The target was a ribbon-helix-helix domain-containing protein from Alphaproteobacteria, possibly a single domain of it.

Target sequence: MDQVAFDPTVRKRSVTIAGHRTSVSLEEPFWDALKDLAKARGQSVNDMVTEIDAGRSGNLSSAIRIKVLEAYREAPSYKESRRRVG

The site was a largely helical surface with an adjoining loop, mixing acidic, basic and nonpolar side chains. The binder was an antibody Fv, with its heavy and light chains each numbered sequentially.

Starting design: VH: EVQLLESGGGLVQPGGSLRLSCAASGFTFSDYLMSWVRQAPGKGLEWVSSIGSRGYFKYYADSVKGRFTISRDNSKNTLYLQMNSLRAEDTAVYYCARGADLDDDSPGIFEVWGQGTTVTVSS VL: QAVLTQPASLSASPGASASLTCTLRSGLSVGSYHIYWYQQKPGSPPQYLLRYKSDSDKQQGSGVPSRFSGSKDASANAGILLISGLQSEDEADYYCMIIHGTDFVFGGGTKLTVL

Backbone model:
């Protein structure tokens, strides 16, 4: 499993959903991961957040964290991540 | 000056392994998604693999899944491709290419390419 | 079924224009994609030319002359690279690319000959 420096500070970030500005509160690793996911799909962050918002049943920041977690668990790096033993 | 320099190519038998490296300079490496793109002799471009700017996410073409592993070391500004179980159809020039800037809403993609490193898989 | 289709070759005269097409397979709509274009000369890596989604959402590569431009033909489900004022140095292979899901998909390339 990759080692990542963790900043636990929750920061407000401005996003636009269908023409309406709102904010999300996310830790830097989750914000960076969201940006990576958007770019891997050729989307803006606003487009990806709009998709997540449309499908959510909870608050938006939690939905984003769940999306990031799901993407991380589905990635080949997570599924293939094992320490070489012996 | 923005540069990407690939290394690690060579001649290998089918079933063998190689590890490619790409040294980046002249830009903030950790801000970019990075990719490997290959080109077989006389053929077109084929995307191989991408890795997110922090290494959280890795993506592979179906043709290489389970055999190739992309990685990066942001402290060394270096991208890697571990290639295992090599096949004749993996013979190509392998390019390191700089993907999207993490902070750009509407980026160009693969705006910077290395000169490539040649992998030949032959029995 | 190939995701992107490009004609294998195209010829045009110096000073004329060339219109290079990149057709998406049925089931994909060209309007939904950014179309990325690359030029490659023999013995060299590809070079980024431009990206086009719409007239308000496009980007020219650094140092790429304005005679290179992008557009779309919705009725043909195709991205278009237009090269006007053709020069001999425009003779090259041209590739289109889209991001489909998480896959970066290239077309097969068009060899442009300037005669």
């Amino acid at each position: 499993m990759d080692q990542v420096a963790f900043d636990p500070t929750v920061r407000k970030r401005s996003v636009t959903i269908a023409g309406h500005r709102t904010s999300v509160s996310l830790e830097e690793p989750f914000w960076d991961a969201l940006k990576d996911l958007a770019k891997a799909r050729g989307q803006s962050v606003n487009d990806m957040v709009t998709e997540i918002d449309a499908g959510r049943s909870g608050n938006l920041s939690s939905a984003i964290r769940i999306k990031v977690l799901e993407a991380y668990r589905e990635a080949p790096s997570y599924k293939e991540s094992r320490r070489r033993v012996g | 000056e923005v540069q990407l320099l690939e290394s690690g190519g060579g001649l290998v038998q089918p079933g063998g392994s190689l590890r490619l490296s790409c040294a980046a300079s002249g830009f903030t490496f950790s801000d970019y998604l990075m990719s490997w793109v290959r080109q077989a002799p006389g053929k077109g471009l084929e995307w191989v693999s991408s890795i997110g700017s922090r290494g959280y996410f890795k993506y592979y073409a179906d043709s290489v899944k389970g055999r190739f592993t992309i990685s990066r070391d942001n402290s060394k500004n270096t991208l890697y491709l571990q290639m295992n179980s090599l096949r004749a159809e993996d013979t190509a020039v392998y390019y390191c290419a700089r993907g999207a800037d993490l902070d750009d809403d509407s980026p160009g993609i693969f705006e910077v390419w290395g000169q490539g490193t040649t992998v030949t898989v032959s029995s | 079924q190939a995701v992107l289709t490009q004609p294998a070759s195209l010829s045009a005269s110096p000073g004329a224009s060339a219109s290079l097409t990149c057709t998406l397979r049925s089931g994909l709509s060209v309007g939904s994609y950014h179309i990325y274009w690359y030029q490659q000369k023999p013995g060299s890596p590809p070079q980024y030319l431009l990206r086009y989604k719409s007239d308000s959402d496009k980007q020219q590569g650094s140092g790429v002359p304005s005679r290179f431009s992008g557009s779309k033909d919705a009725s043909a489900n195709a991205g278009i690279l237009l090269i006007s004022g053709l020069q001999s140095e425009d003779e090259a292979d041209y590739y289109c690319m889209i991001i489909h899901g998480t896959d970066f998909v290239f077309g097969g390339g068009t060899k442009l000959t300037v005669l």

At the start, CDR-H2 lay against target D32, D36 and a nonpolar patch formed by A33, L37, A71 and Y72. CDR-H3 met target K35 and K39, and CDR-L3 reached target R41 and G42. A script chose the mutations, applying each set to the incumbent, the best design up to that point. All structures and all gains or losses in binding were computed, and none was checked by experiment.

## Mutant 1: heavy R54G

Heavy R54G scored far below the starting design. The CDR-H2 arginine had rested against target D32 and formed a salt bridge with it. Glycine offered neither charge nor bulk, which probably explained the loss, although the mutant could not be placed reliably on the target.

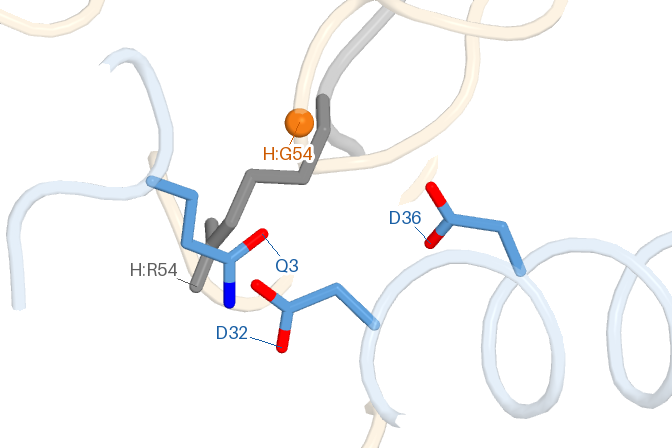
Heavy R54G, with the old side chain in gray, the new residue in orange, and target Q3, D32 and D36 in blue. Only one of the repeated predictions is pictured each time, with dashes for its possible hydrogen bonds; a bond that most other predictions lack is treated as absent in the text.

## Mutant 2: heavy L33V and G55N

With heavy L33V and G55N, predicted affinity decreased sharply. Heavy L33 in CDR-H1 had leaned on target A40, while heavy G55 in CDR-H2 had no lasting contact. The shorter valine may have fallen short of the alanine, or asparagine may have strained a turn suited to glycine. No dependable complex emerged to distinguish these explanations.

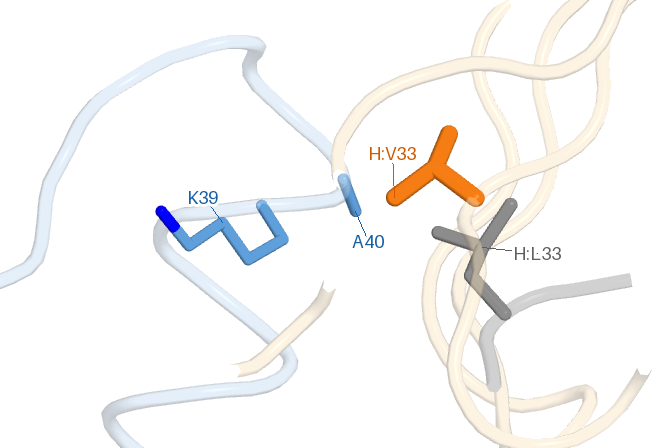
Heavy L33V beside target K39 and A40.

## Mutant 3: heavy R54G and A100S

Pairing heavy R54G with heavy A100S made the design much less likely to bind, by the model. Heavy A100 in CDR-H3 had sat against target K39, and the serine's position was uncertain. Since removing the arginine was already costly alone, this showed only that serine did not compensate.

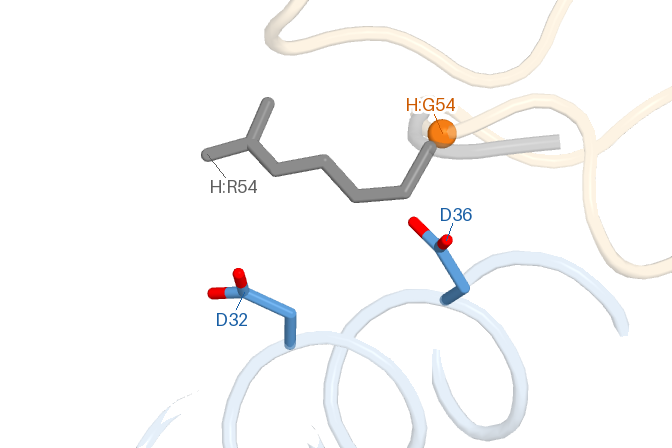
Heavy R54G near target D32 and D36.

## Mutant 4: heavy F57L and D103I

The mutant carrying heavy F57L and D103I scored far below the incumbent. Heavy F57 in CDR-H2 had covered target A33, D36, L37, A71 and Y72, and heavy D103 in CDR-H3 had formed a salt bridge with target K35. Leucine presumably filled the patch less well than the ring, and isoleucine could not pair with lysine. The new arrangement was unresolved, and either change could have been responsible.

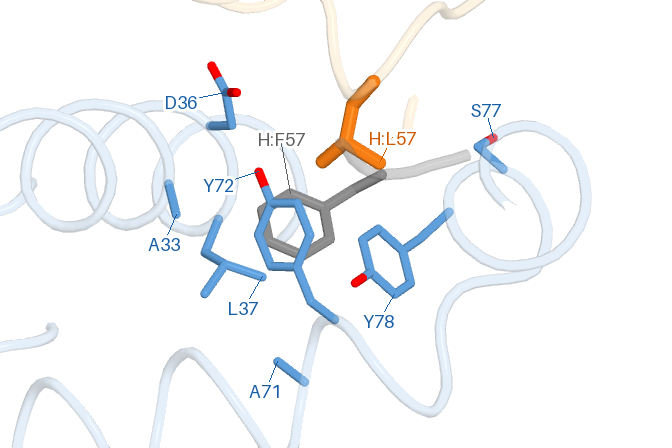
Heavy F57L among target residues including A33, L37, A71 and Y72.

## Mutant 5: heavy K58I and L102P

Heavy K58I with L102P caused a large decrease in predicted affinity. Heavy K58 in CDR-H2 had only grazed target D2, whereas heavy L102 in CDR-H3 had lain against target K35 and D36. Proline might have removed that packing and bent the loop, but without a clear structure or a single mutant this remained a guess.

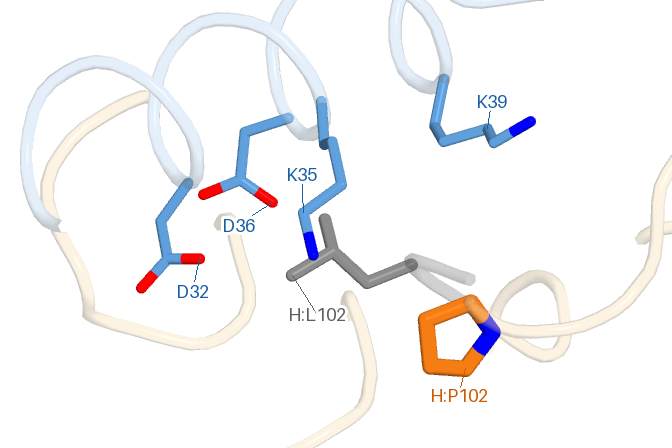
Heavy L102P, overlaid on the earlier pose, with target D32, K35, D36 and K39.

## Mutant 6: light G101L and T102N

Light G101L and T102N, both in CDR-L3, scored below the incumbent. Light G101 had brushed target A40 and R41, and light T102 had rested on that arginine. Leucine may have crowded this edge, or asparagine may have packed less well than threonine, though neither could be located with confidence. The penalty was smaller than for the preceding mutants.

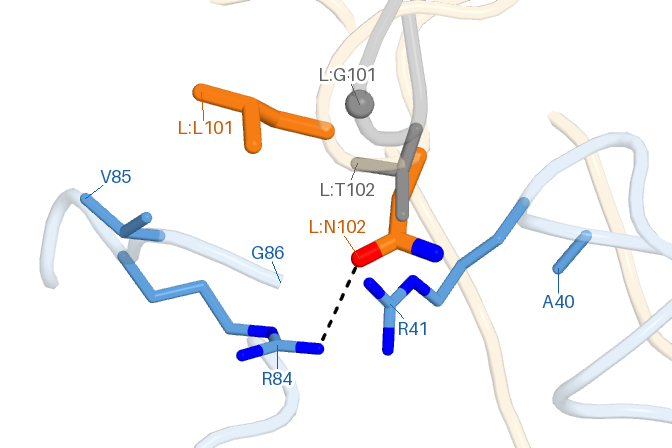
Light G101L and T102N with target A40, R41, R84, V85 and G86.

## Mutant 7: heavy L102D and light T102L

By the model, heavy L102D with light T102L was far less likely to bind. The original residues had met target K35 and D36 from the heavy chain and target R41 from the light chain. No convincing fit was found for the mutant. Aspartate in place of leucine could have been repelled by target D36, but the light mutation may also have contributed.

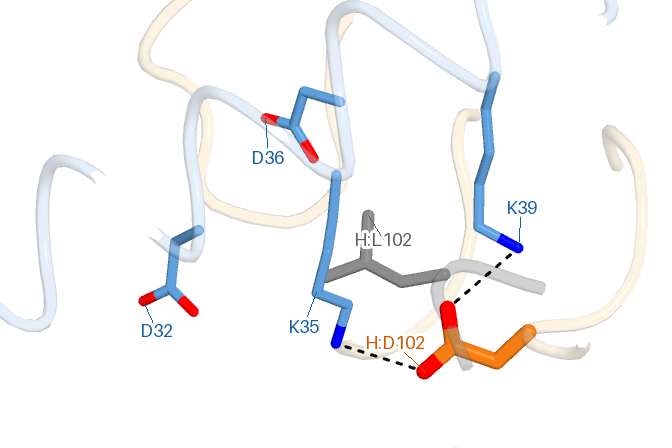
Heavy L102D alongside target D32, K35, D36 and K39.

## Mutant 8: heavy G52K

Predicted affinity decreased steeply with heavy G52K alone. This CDR-H2 glycine had made only glancing contact with target D36, and a positive charge near that acid yielded no well-defined complex. There was probably too little room for lysine, which may have disturbed the hydrogen bonding between neighbouring heavy S53 and target D36.

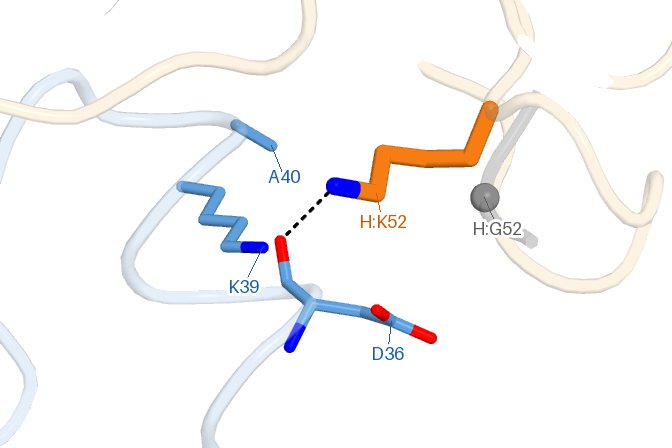
Heavy G52K next to target D36, K39 and A40.

## Mutant 9: heavy G52R and Y56R

Heavy G52R and Y56R together scored far below the incumbent. Heavy Y56 in CDR-H2 had lain on target V4 and A33, nonpolar partners poorly suited to arginine. The binding geometry was uncertain, but another long side chain replacing heavy G52 near target D36 fitted the idea that space there was limited.

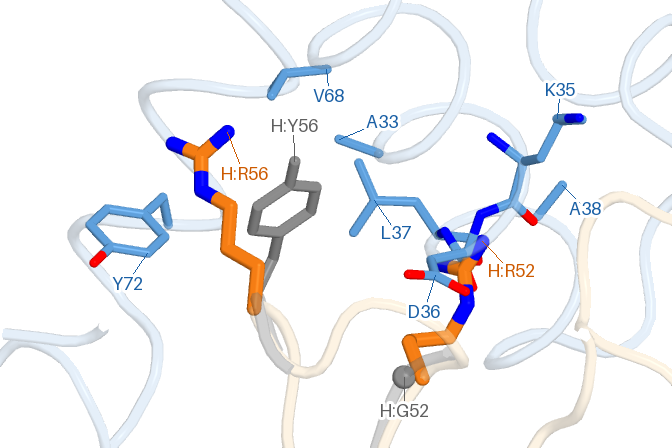
Heavy G52R and Y56R, superimposed on the earlier pose, with target residues including A33, D36, L37 and Y72.

## Mutant 10: heavy P107Q and light I99S

Combining heavy P107Q and light I99S greatly decreased predicted affinity. Heavy P107 in CDR-H3 had skimmed target K39, while light I99 in CDR-L3 had pressed against target R41 and G42. Serine probably gave up that packing, and losing proline may have loosened the heavy loop. The mutant's own contacts could not be established.

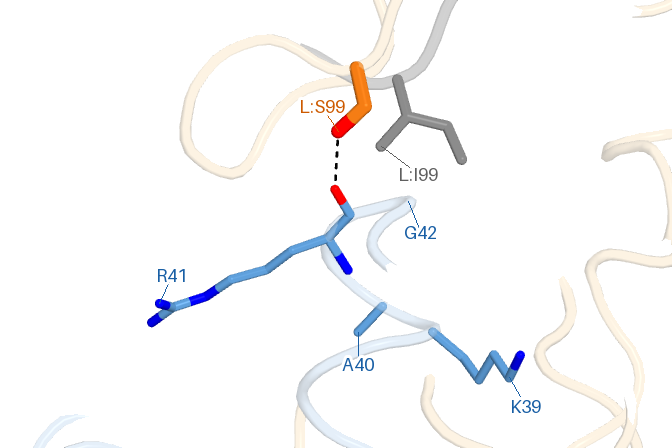
Light I99S facing target K39, A40, R41 and G42.

## Mutant 11: heavy D101Y and L102Y

Heavy D101Y and L102Y left the design much less likely to bind, by the model. In CDR-H3, heavy D101 had been marginally in touch with target K39, and heavy L102 had met target K35 and D36. The tyrosines added bulk and removed an acid near target lysines. Either effect could have mattered, and the complex was too uncertain to tell.

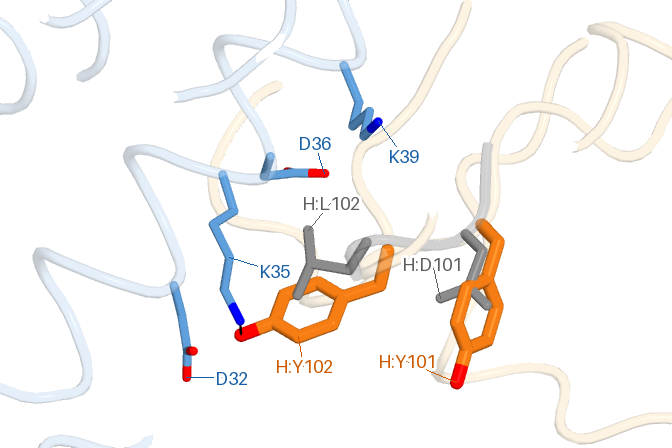
Heavy D101Y and L102Y near target D32, K35, D36 and K39.

## Mutant 12: heavy D31K and Y32E

Heavy D31K with Y32E scored above the starting design and became the incumbent. Neither CDR-H1 position had held a steady contact before. Now heavy K31 formed salt bridges with target E28 and D32, and heavy E32 paired with target K39.

The pose shifted, bringing heavy R54 against target P29. Heavy A100 lost its packing against target K39, heavy D104 lost its backbone hydrogen bond to that lysine, and heavy L102 left target D36. The matched charges apparently outweighed these losses, though neither mutation was tested alone.

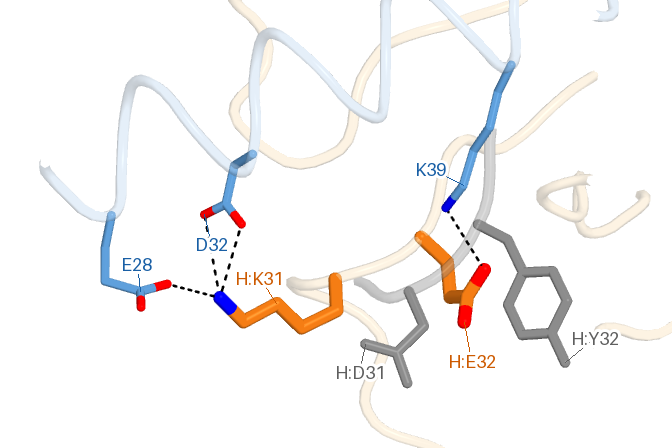
Heavy D31K and Y32E with target E28, D32 and K39.

## Mutant 13: heavy L33K

Against the new incumbent, heavy L33K brought a large decrease in predicted affinity. The leucine had nestled against target K39 and A40, and the mutant had no trustworthy placement. Lysine probably set a positive charge beside target K39 at a spot that suited nonpolar packing. The earlier mutant containing valine here was also consistent with a preference for leucine.

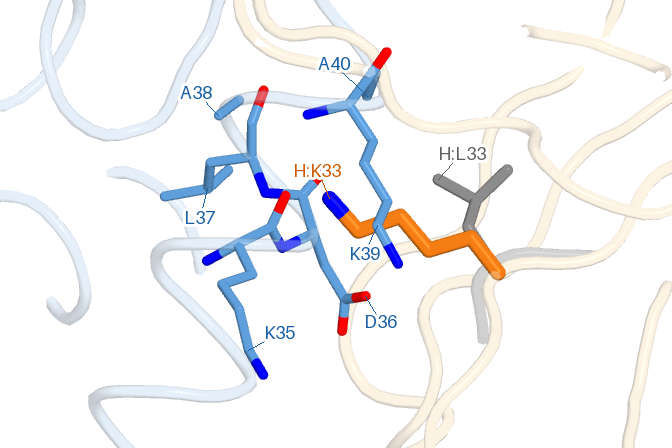
Heavy L33K, laid onto the earlier pose, beside target K35 through A40.

## Mutant 14: heavy I109D and light G101N

With heavy I109D and light G101N, the design was more likely to bind, by the model, and both were carried forward. Heavy I109 in CDR-H3 had just reached target K39, and light G101 had grazed target A40 and R41. Neither replacement made a persistent target contact, so the contacts did not explain the gain.

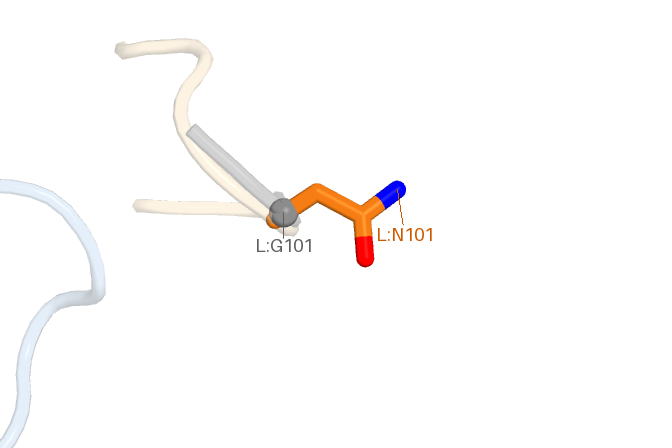
Light G101N, with no target residue near enough to be drawn.

## Mutant 15: heavy G99P

Heavy G99P increased predicted affinity and joined the incumbent. The CDR-H3 glycine had no stable contact, whereas proline lay against target K39 and made a backbone hydrogen bond to it. Proline has no amide hydrogen to donate, so its carbonyl was presumably the acceptor. Its ring may have held the backbone in a suitable shape while adding nonpolar surface.

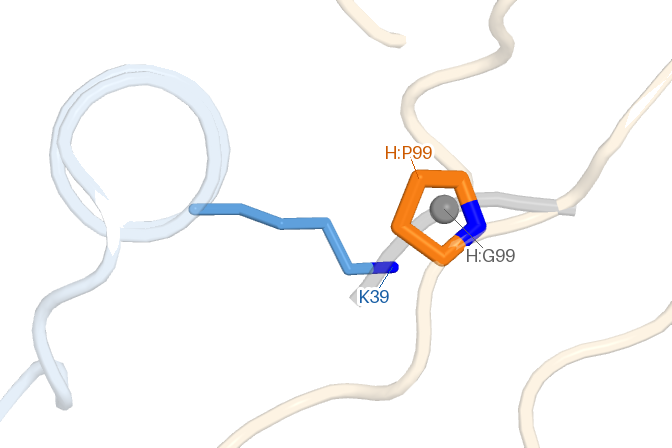
Heavy G99P beside target K39.

## Mutant 16: heavy K31D and P99G

Heavy K31D and P99G, which restored the starting residues at both positions, scored far below the incumbent. The salt bridges to target E28 and D32 gave way to an aspartate close to the like charge of target D32, and glycine kept only a faint contact with target K39. Heavy D101 also lost a salt bridge with that lysine, and heavy L102 came away from target S44. The result supported the earlier gains without separating the two positions.

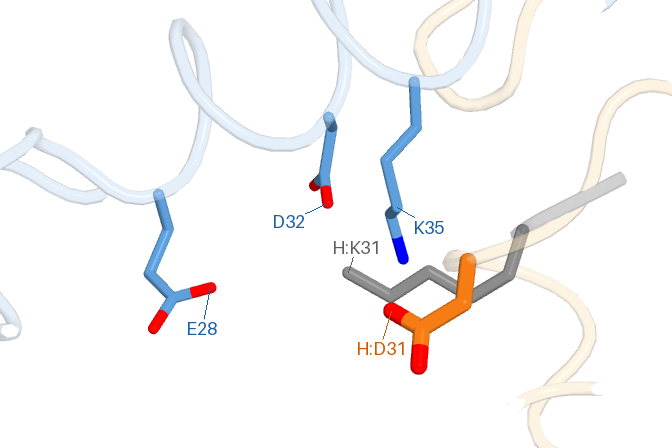
Heavy K31D near target E28, D32 and K35.

## Mutant 17: heavy L102V and light I99L

Predicted affinity decreased greatly with heavy L102V and light I99L. By this stage heavy L102 lay along target G42, Q43 and S44, while light I99 still met target R41 and G42. Both mutations preserved nonpolar character, yet no reliable complex resulted, suggesting that length or branching mattered at one or both positions.

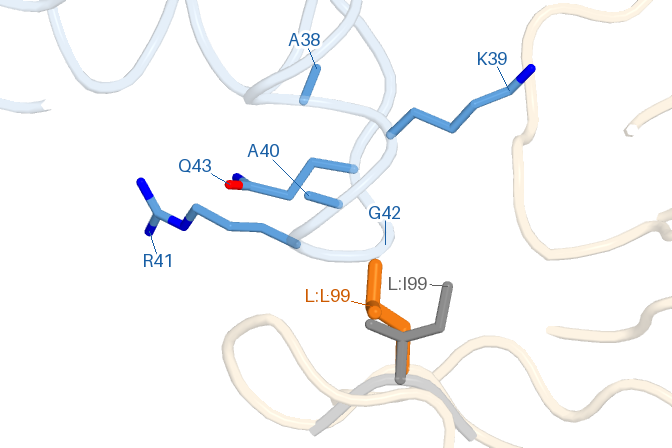
Light I99L, overlaid on the earlier pose, with target A38 through Q43.

## Mutant 18: heavy F57E

Heavy F57E was far less likely to bind than the incumbent, by the model. Phenylalanine had covered target A33, L37, A71 and Y72. Of these, glutamate retained only Y72, and it brought a negative charge close to target D36.

Elsewhere, heavy E32 gained a salt bridge with target K35 and heavy K58 a backbone hydrogen bond to target S77, while heavy D101 lost its bridge to target K39. The new polar contacts apparently could not offset the lost packing and the likely repulsion.

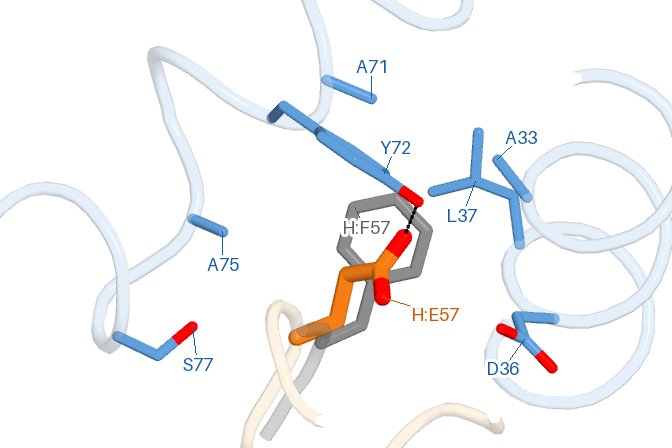
Heavy F57E among target residues including A33, D36, L37, A71 and Y72.

## The resulting design and the target's preferences

The best design was mutant 15, which scored far above the start and carried heavy D31K, Y32E, G99P and I109D together with light G101N.

Final design: VH: EVQLLESGGGLVQPGGSLRLSCAASGFTFSKELMSWVRQAPGKGLEWVSSIGSRGYFKYYADSVKGRFTISRDNSKNTLYLQMNSLRAEDTAVYYCARPADLDDDSPGDFEVWGQGTTVTVSS VL: QAVLTQPASLSASPGASASLTCTLRSGLSVGSYHIYWYQQKPGSPPQYLLRYKSDSDKQQGSGVPSRFSGSKDASANAGILLISGLQSEDEADYYCMIIHNTDFVFGGGTKLTVL

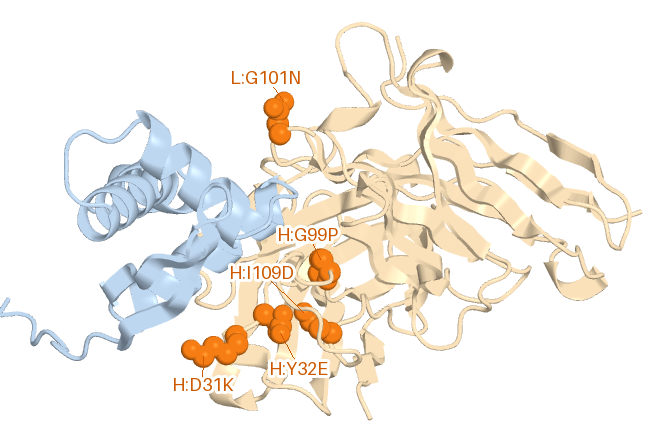
The whole final complex, with the target in pale blue, the binder in pale orange, and side chains that differ from the start as orange spheres.

The predictions favored a binder whose charges complemented those along the target helix. At the acidic end, heavy K31 paired with target E28 and D32, and heavy R54 with target D32. Farther along, target K39 was met by acids at heavy E32 and D101 and by the ring and backbone of heavy P99. Between these regions, heavy S53 hydrogen-bonded to target D36, with glycine favored beside it at heavy position 52.

They also favored well-fitted nonpolar side chains: an aromatic ring at heavy F57 over target A33, L37, A71 and Y72, and leucine at heavy position 33 against target D36, K39 and A40. Heavy Y56 and Y59 added packing against target Y72 and A40, respectively. Light I99 and heavy L102 and D103 covered target R41 through V45, although these positions were changed only in double mutants. Heavy D109 and light N101 were favored as a pair, for reasons the contacts left open.

The predictions argued against removing heavy R54, putting a long basic side chain at heavy position 52, or introducing lysine at heavy 33 or glutamate at heavy 57. Less directly, they disfavored an acid at heavy 31 facing target D32, and the combination of conservative swaps at heavy L102 and light I99. The predicted gains all came from positions that had made little or no contact, with the main packing residues left unchanged.